# Mutating a minibinder against Gp37

The target is the Gp37 protein from Betaproteobacteria.

Target sequence: MATTVEIIDALVARLQARLPGLLVEYFPERPAEYRLNHPAGALLVSYLGSQFAAPVDAGIVAQPRTLKLSVTVVLRQLNGRTGAVAVLDDVRRALVGYRLPDCRKLQATAERFLGQTSGLWQYAVDLATQGMQIEEDDAADSPILTQVNHEEQP

Starting minibinder, 66 residues: SRRRGWRLEQRARRIRDIGEDVVRVRDVLRRNGRPVTTLENVVPSESTARAVNELFAEHFARIAAQ

Predicted starting complex, target first:
Amino acid sequence: MATTVEIIDALVARLQARLPGLLVEYFPERPAEYRLNHPAGALLVSYLGSQFAAPVDAGIVAQPRTLKLSVTVVLRQLNGRTGAVAVLDDVRRALVGYRLPDCRKLQATAERFLGQTSGLWQYAVDLATQGMQIEEDDAADSPILTQVNHEEQP
Amino acid sequence: SRRRGWRLEQRARRIRDIGEDVVRVRDVLRRNGRPVTTLENVVPSESTARAVNELFAEHFARIAAQ
């Protein structure tokens, strides 16, 4: 199964493929120090967390998981075909209904204006999808019969 | 007597859920021909289905070996 990091890497890759005129990267670890080093703008990907449902069965821990993701749009222009509003349409076209590894189709959950700082217009597109959280398979570390050999014993 | 005869049947089938391909997993654990556990999951992918089925099979193999 894909890790959370692999899922987020796939989101970055999808945006890079569909919006090649923008810089696509992870959200900065120090957002107050962020500087846009691209002439057009950037898409900054965030993992906002997950919610975990009760396990679907007894005996093992396998839980439905709702992953919450966000794309921050950072542009020098608000209006026009290359402005933030138009880019938000392109982001939603790229992502809504797209499947990340081991996830259901992405859904948009919110789109928010974050403000304008230092000539940069900022918006967020919040997204959700569903995957699974399962317990570690300890058998992967041992020589195991992958066929279940439940034999009747005399 | 009735403490023998464990058998695990596992099925994974691709299904369509409102225009989305997902996988239904159905596992039946039987003891002496009687179903003792039936596990059903709808999961996003065949990779997820395989991981769940491998976990169940290992869990039940440990139980049967005791």

Every structure and binding outcome described here is a computational prediction, not a measurement.

## 1. What does R4K/D17K/A57R do to the starting design?

In the binder, Arg4 has no steady partner, Asp17 forms a salt bridge with the target's Arg104, and Ala57 grazes the target's Val148. The triple mutant is predicted to be deleterious, so the starting design remains the incumbent, the best so far.

The model cannot place this mutant with confidence. Lysine beside a positive arginine could be repelled, but the three mutations cannot be judged separately.

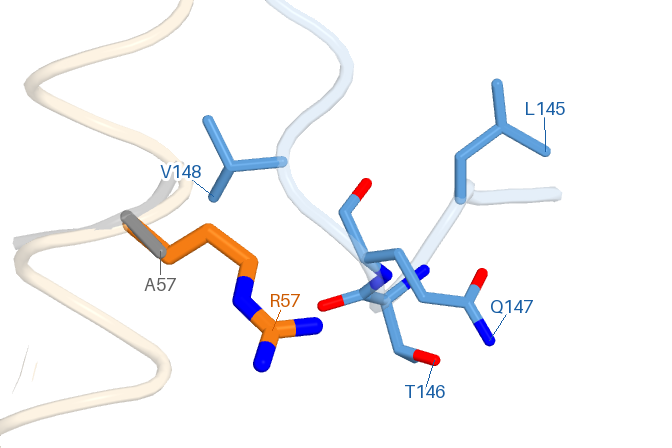
A57R laid onto the earlier pose near target residues Leu145 to Val148, with the old side chain gray, the new one orange and the target blue. Dashes in these pictures mark polar contacts in a single prediction; only those that persist from model to model count as bonds in the text.

## 2. How does S45G affect the loop before the helix?

The binder's Ser45 hydrogen-bonds to the target's Asp102. With glycine there, the design is expected to be a far weaker binder, and the mutation is dropped.

No reliable pose emerges. Glycine removes the hydroxyl and loosens the backbone, and either change might unsettle a loop that lies against the target.

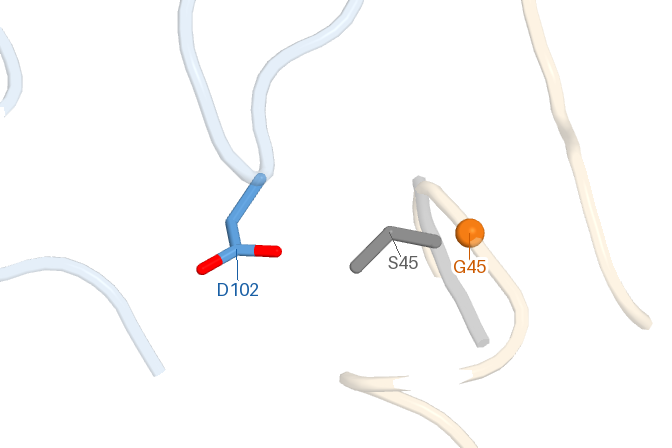
S45G laid onto the earlier pose, beside the target's Asp102.

## 3. Does R4S make a difference?

Arg4 lies in a loop near the binder's N-terminus, with no lasting hold on the target. Changing it to serine is predicted to be neutral, and the incumbent stays.

The pose shifts, but Ser4 finds no partner either, suggesting that this side chain contributes little.

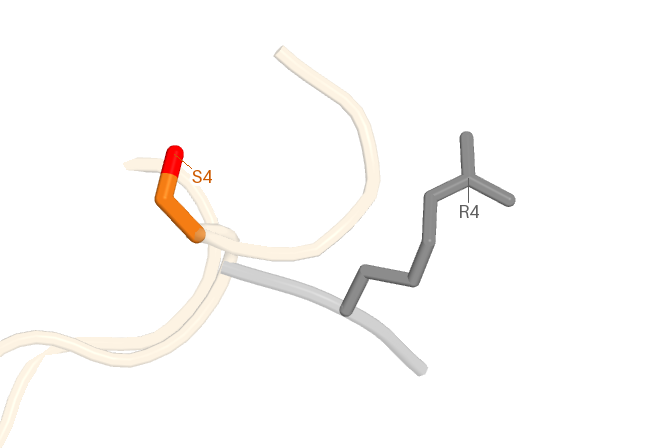
R4S with the old binder laid onto the new pose, and no target residue near enough to draw.

## 4. What happens when E58R reverses a charge on the helix?

The binder's Glu58 rests against the target's Ala139, close to the likewise negative Asp137. The mutation is predicted to be beneficial, and this mutant becomes the incumbent.

Arg58 forms a salt bridge with the target's Asp137 and also touches Ala140. The likely explanation is that one substitution both removes a repulsion and adds an attraction.

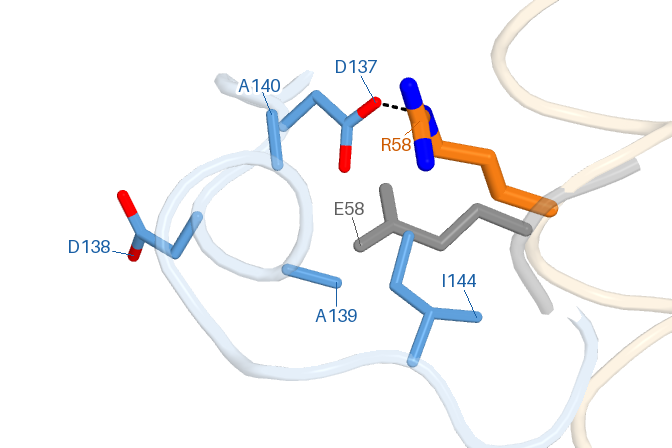
E58R with target residues including Asp137, Ala139 and Ala140.

## 5. How does the first strand take D17T?

The binder's Asp17 lies against the target's Arg104 and pairs with its charge. By the model, the threonine mutant is far less likely to bind, so aspartate stays.

There is no trustworthy pose to inspect. Losing the salt bridge may contribute, but so might something particular to threonine, such as its branching close to the backbone.

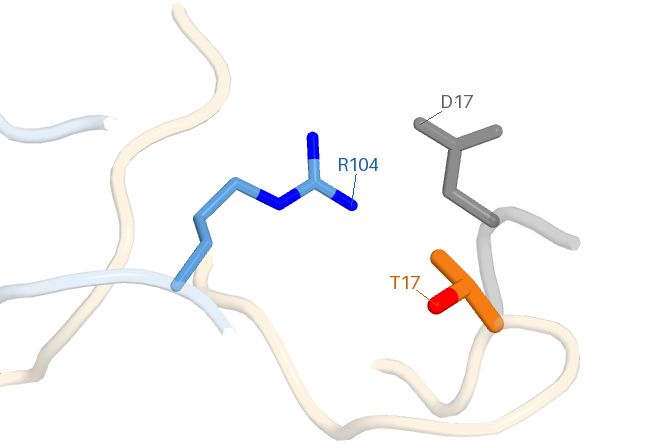
D17T beside the target's Arg104.

## 6. What comes of shortening a helix side chain with L55A?

The binder's Leu55 sits against the target's Ile60 and Glu135. The alanine mutant is expected to be a stronger binder, and L55A is carried forward.

Ala55 keeps both partners while the pose shifts. The binder's Val22 now meets the target's Arg104, Val52 meets Ile134, and Arg58 hydrogen-bonds to the backbone of Glu135, though Asn41 draws away from the target's Val56. A smaller side chain may let the helix settle into a better fit.

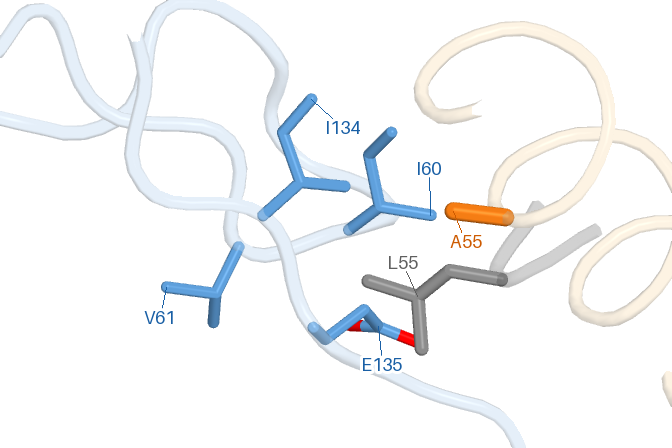
L55A among the target's Ile60, Val61, Ile134 and Glu135.

## 7. Does removing an aromatic ring with F60A matter?

Phe60, on the binder's helix, makes no steady contact with the target. Replacing it is predicted to be beneficial, and F60A joins the incumbent.

Ala60 only brushes the target's Leu145, but the pose moves again. The binder's Leu39 trades the target's Asp57 for Ile60, Phe56 moves from the target's Ile60 to its Ala58, and His59 hydrogen-bonds to that alanine's backbone. The gain therefore seems indirect, perhaps arising from how the helix sits.

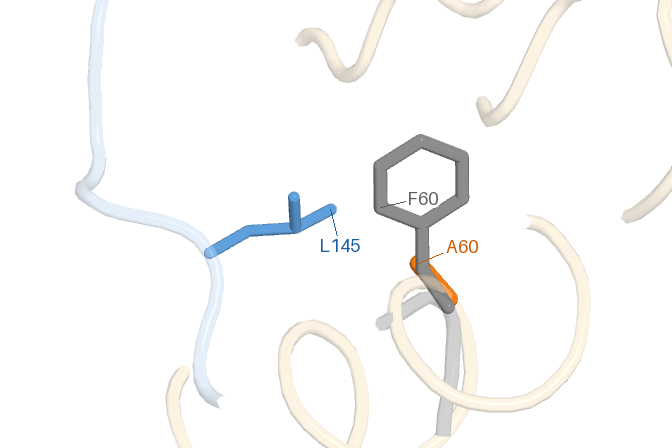
F60A near the target's Leu145, with the old binder laid onto the new pose.

## 8. What does A57R do alone?

In the incumbent, the helix residue Ala57 has no consistent target partner. Arginine here is predicted to be neutral and is not retained.

Arg57 finds no steady partner either. Elsewhere, the binder's Leu39 returns to the target's Asp57 and the Arg58 salt bridge to Asp137 shows up again, while contacts with the target's Ala58 disappear. These changes may roughly cancel.

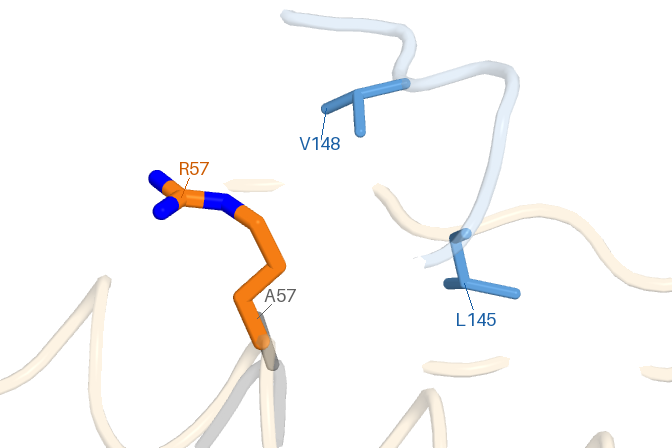
A57R near the target's Leu145 and Val148.

## 9. How does R7Y fare near the target's tail?

Arg7, in the binder's first strand, lies against the target's Glu152. By the model, the tyrosine mutant is about as likely to bind, leaving the incumbent in place.

Tyr7 merely skims the target's Glu151. The binder's Leu39 and Asn41 engage the target's Asp57 as contacts with its Ala58 are lost, apparently an even trade.

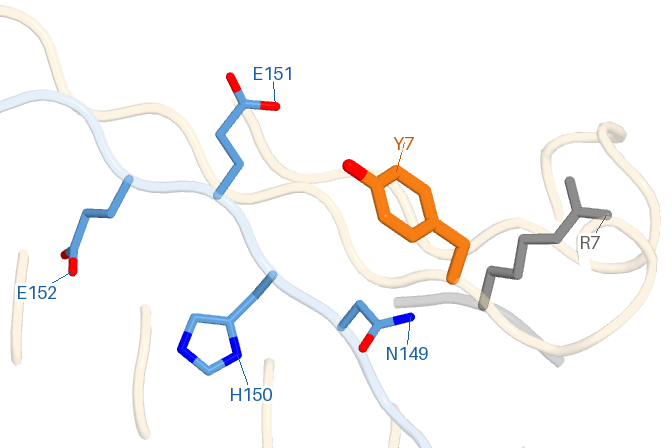
R7Y beside target residues Asn149 to Glu152.

## 10. What follows when P44F replaces a loop proline?

The binder's Pro44 nestles against the target's Asp102, Cys103 and Arg104, and its backbone hydrogen-bonds to Arg99. The mutant is expected to be a weaker binder and is set aside.

Phe44 keeps that hydrogen bond and reaches the target's Gln130 and Gly131, but leaves Asp102. The binder also loses Val22's contact with Arg104, Asp17's backbone bond to Arg104, and Arg58's bond to Glu135. The larger ring, or the loss of proline's rigidity, probably disturbs the surrounding fit.

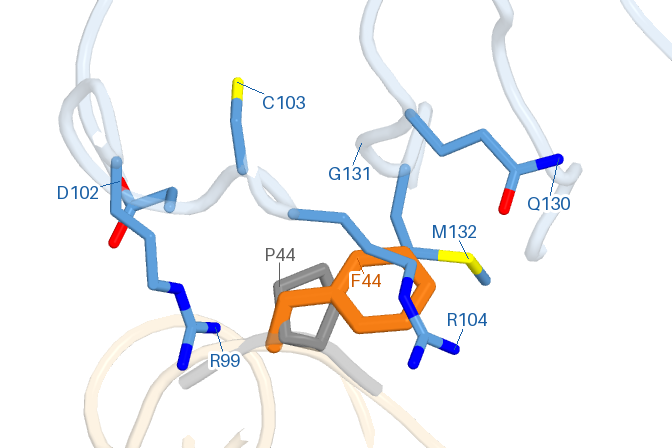
P44F with target residues including Arg99, Asp102, Arg104, Gln130 and Gly131.

## 11. What do I18D/N41L/A57R do together?

The binder's loop residue Ile18 and helix residue Ala57 lack steady target contacts, while Asn41, in the third strand, grazes the target's Val56 and Met132. The combination is predicted to be beneficial, and all three mutations are carried forward.

Leu41 now packs against Val56 and Met132, a hydrophobic pair that suits leucine. Arg57 forms a salt bridge with the target's Glu152, and Asp18 lightly touches Arg104. The binder's Thr37 and Leu39 gain contacts with the target's Ala58 and Val56, respectively, while some others nearby are lost. Better packing and charge pairing could both help, but no single mutation can take the credit, and A57R alone is predicted to be neutral.

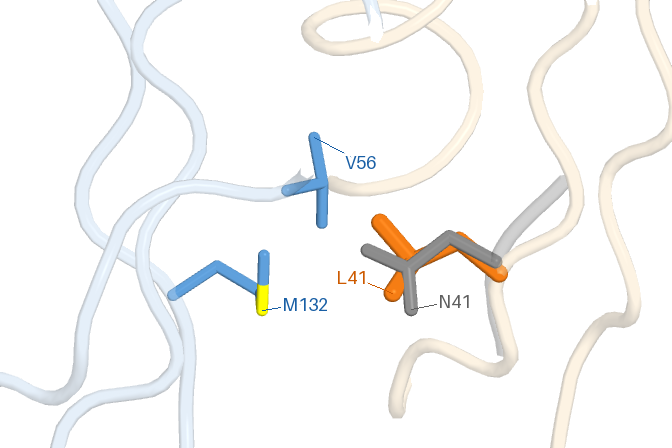
N41L with the target's Val56 and Met132.

## 12. How does R7N change the picture?

The binder's Arg7 now forms a salt bridge with the target's Glu151. Asparagine in its place is predicted to be neutral, so the incumbent keeps arginine.

Asn7 makes only glancing contacts, but the binder's Trp6 gains a backbone hydrogen bond with the target's Asn149. The binder's Glu9 bonds to Gln153 while approaching the like-charged Glu151. The new bonds may offset the lost bridge.

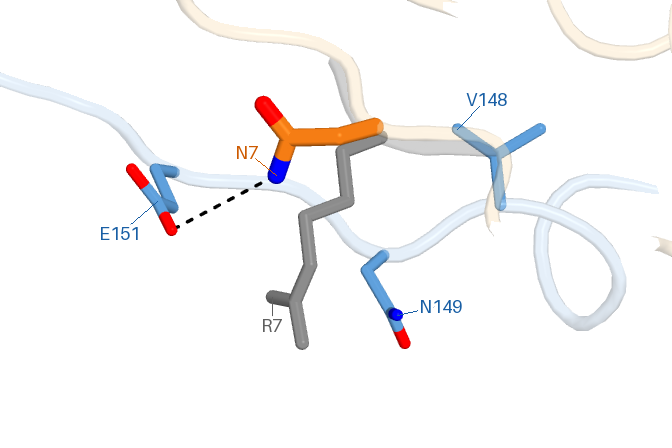
R7N near the target's Val148, Asn149 and Glu151.

## 13. What is the effect of R3A?

Arg3, in the binder's opening loop, just reaches the target's Gln147. The mutant is expected to bind about as well as the incumbent and is not adopted.

Ala3 has no steady contact, while the binder's Ala61 picks up the target's Leu145. The arginine's faint touch was probably worth little.

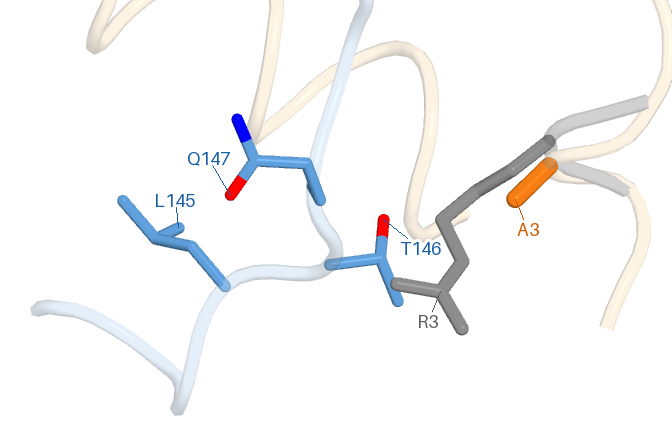
R3A with the target's Leu145, Thr146 and Gln147.

## 14. Does removing a charge with E9S shift the balance?

Glu9, in the binder's first strand, sits at the fringe of the target's Glu151 and Gln153. By the model, the mutant is neither more nor less likely to bind, and the incumbent stands.

Ser9 still grazes Glu151, and the binder's Arg62 gains a salt bridge with the target's Glu135. That extra bridge brings no clear benefit, which the contacts do not explain.

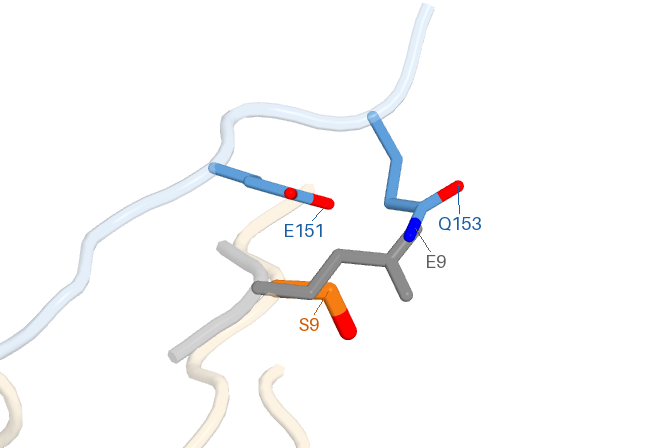
E9S near the target's Glu151 and Gln153.

## 15. Where does the bulkier L8F lead?

The binder's Leu8 leans on the target's His150 and shares a backbone hydrogen bond with Glu151. Phenylalanine is predicted to be neutral, and leucine stays.

Phe8 lies against the target's Leu145 instead, while the binder's Thr37 and Leu39 lose their respective contacts with the target's Ala58 and Val56. The target's tail seems to accommodate more than one arrangement.

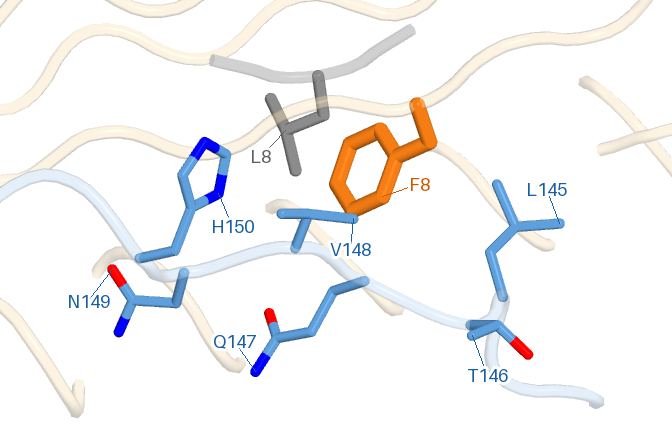
L8F alongside target residues Leu145 to His150.

## 16. What does T48L do early in the helix?

The binder's Thr48 touches the target's Met1 and Met132. The leucine mutant is expected to be a comparable binder and is not carried forward.

Leu48 keeps both methionines and adds the target's Asp102 and Ile134, but the binder's Ala51 loses Met1. The larger side chain may redistribute packing without improving it.

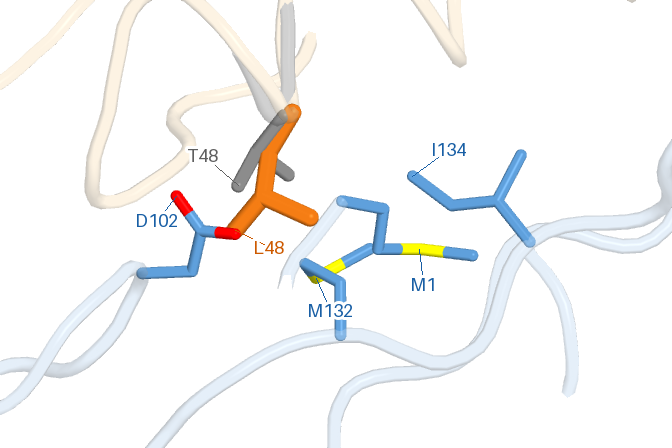
T48L among the target's Met1, Asp102, Met132 and Ile134.

## 17. How do the strands respond to D17L/D21E/V42T?

The binder's Asp17 holds the target's Arg104 through a salt bridge and a backbone hydrogen bond. Asp21 bonds through its backbone to the target's Arg99, and Val42 has no steady partner. Together the mutations are predicted to be neutral, and the incumbent is unchanged.

Leu17 and Glu21 preserve the backbone bonds, and Thr42 stays unengaged. Position 17's salt bridge is gone, as is the contact between the binder's Ala51 and the target's Met1. The bridge thus appears dispensable here. The contrast with D17T could reflect the side chain, the accompanying mutations or the changed incumbent.

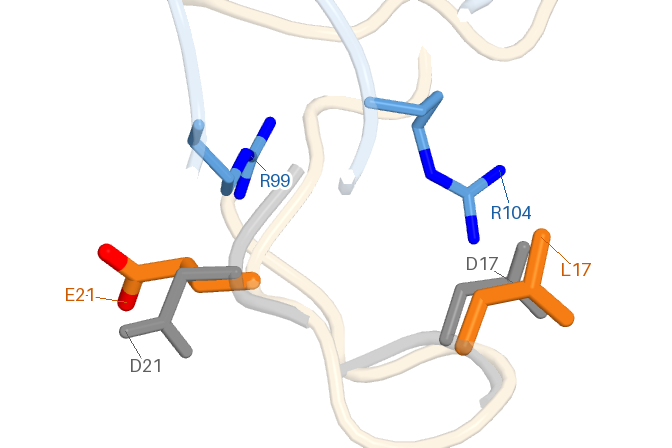
D17L and D21E with the target's Arg99 and Arg104.

## What does this target want from a binder?

The best design overall is mutant 11, which carries I18D/N41L/L55A/A57R/E58R/F60A and is expected to be a far stronger binder than the start. Its interface is predicted with confidence.

Final sequence: SRRRGWRLEQRARRIRDDGEDVVRVRDVLRRNGRPVTTLELVVPSESTARAVNEAFRRHAARIAAQ

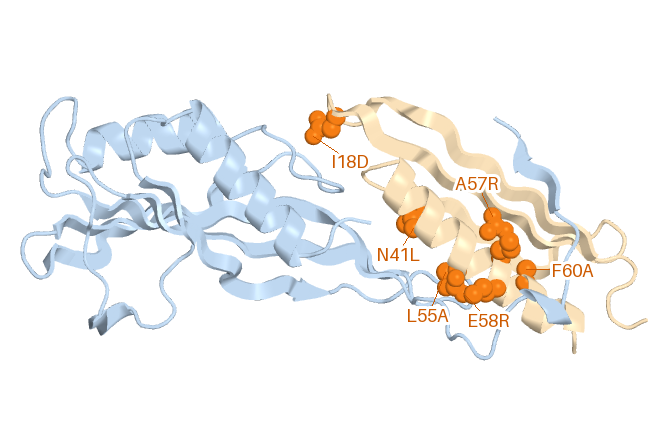
The final complex, with the target pale blue, the binder pale orange and side chains that differ from the start as orange spheres.

The predictions favor complementary charges. The binder's acidic Asp17 and Glu20 meet the target's Arg104, and Glu20, which is never varied, also pairs with Arg99. On the helix, arginine is preferred to glutamate at position 58, opposite the target's Asp137, and Arg57 reaches Glu152.

They also favor hydrophobic side chains of modest size. The binder's Leu39, Leu41 and Val43 cover the target's Val56, Ala58 and Met132, while its Ala51, Val52 and Ala55 fit against the target's Met1, Ile134 and Ile60. Alanine does better than the bulky starting residues at binder positions 55 and 60, whereas the single mutations at 3, 4, 7, 8, 9 and 48 change little.

Near the target's Asp102, the predictions favor keeping the binder's Pro44 and Ser45. They argue against phenylalanine at 44 and especially glycine at 45. At position 17 they count heavily against threonine, leaving aspartate the safest modelled choice, although leucine is tolerated in one combination.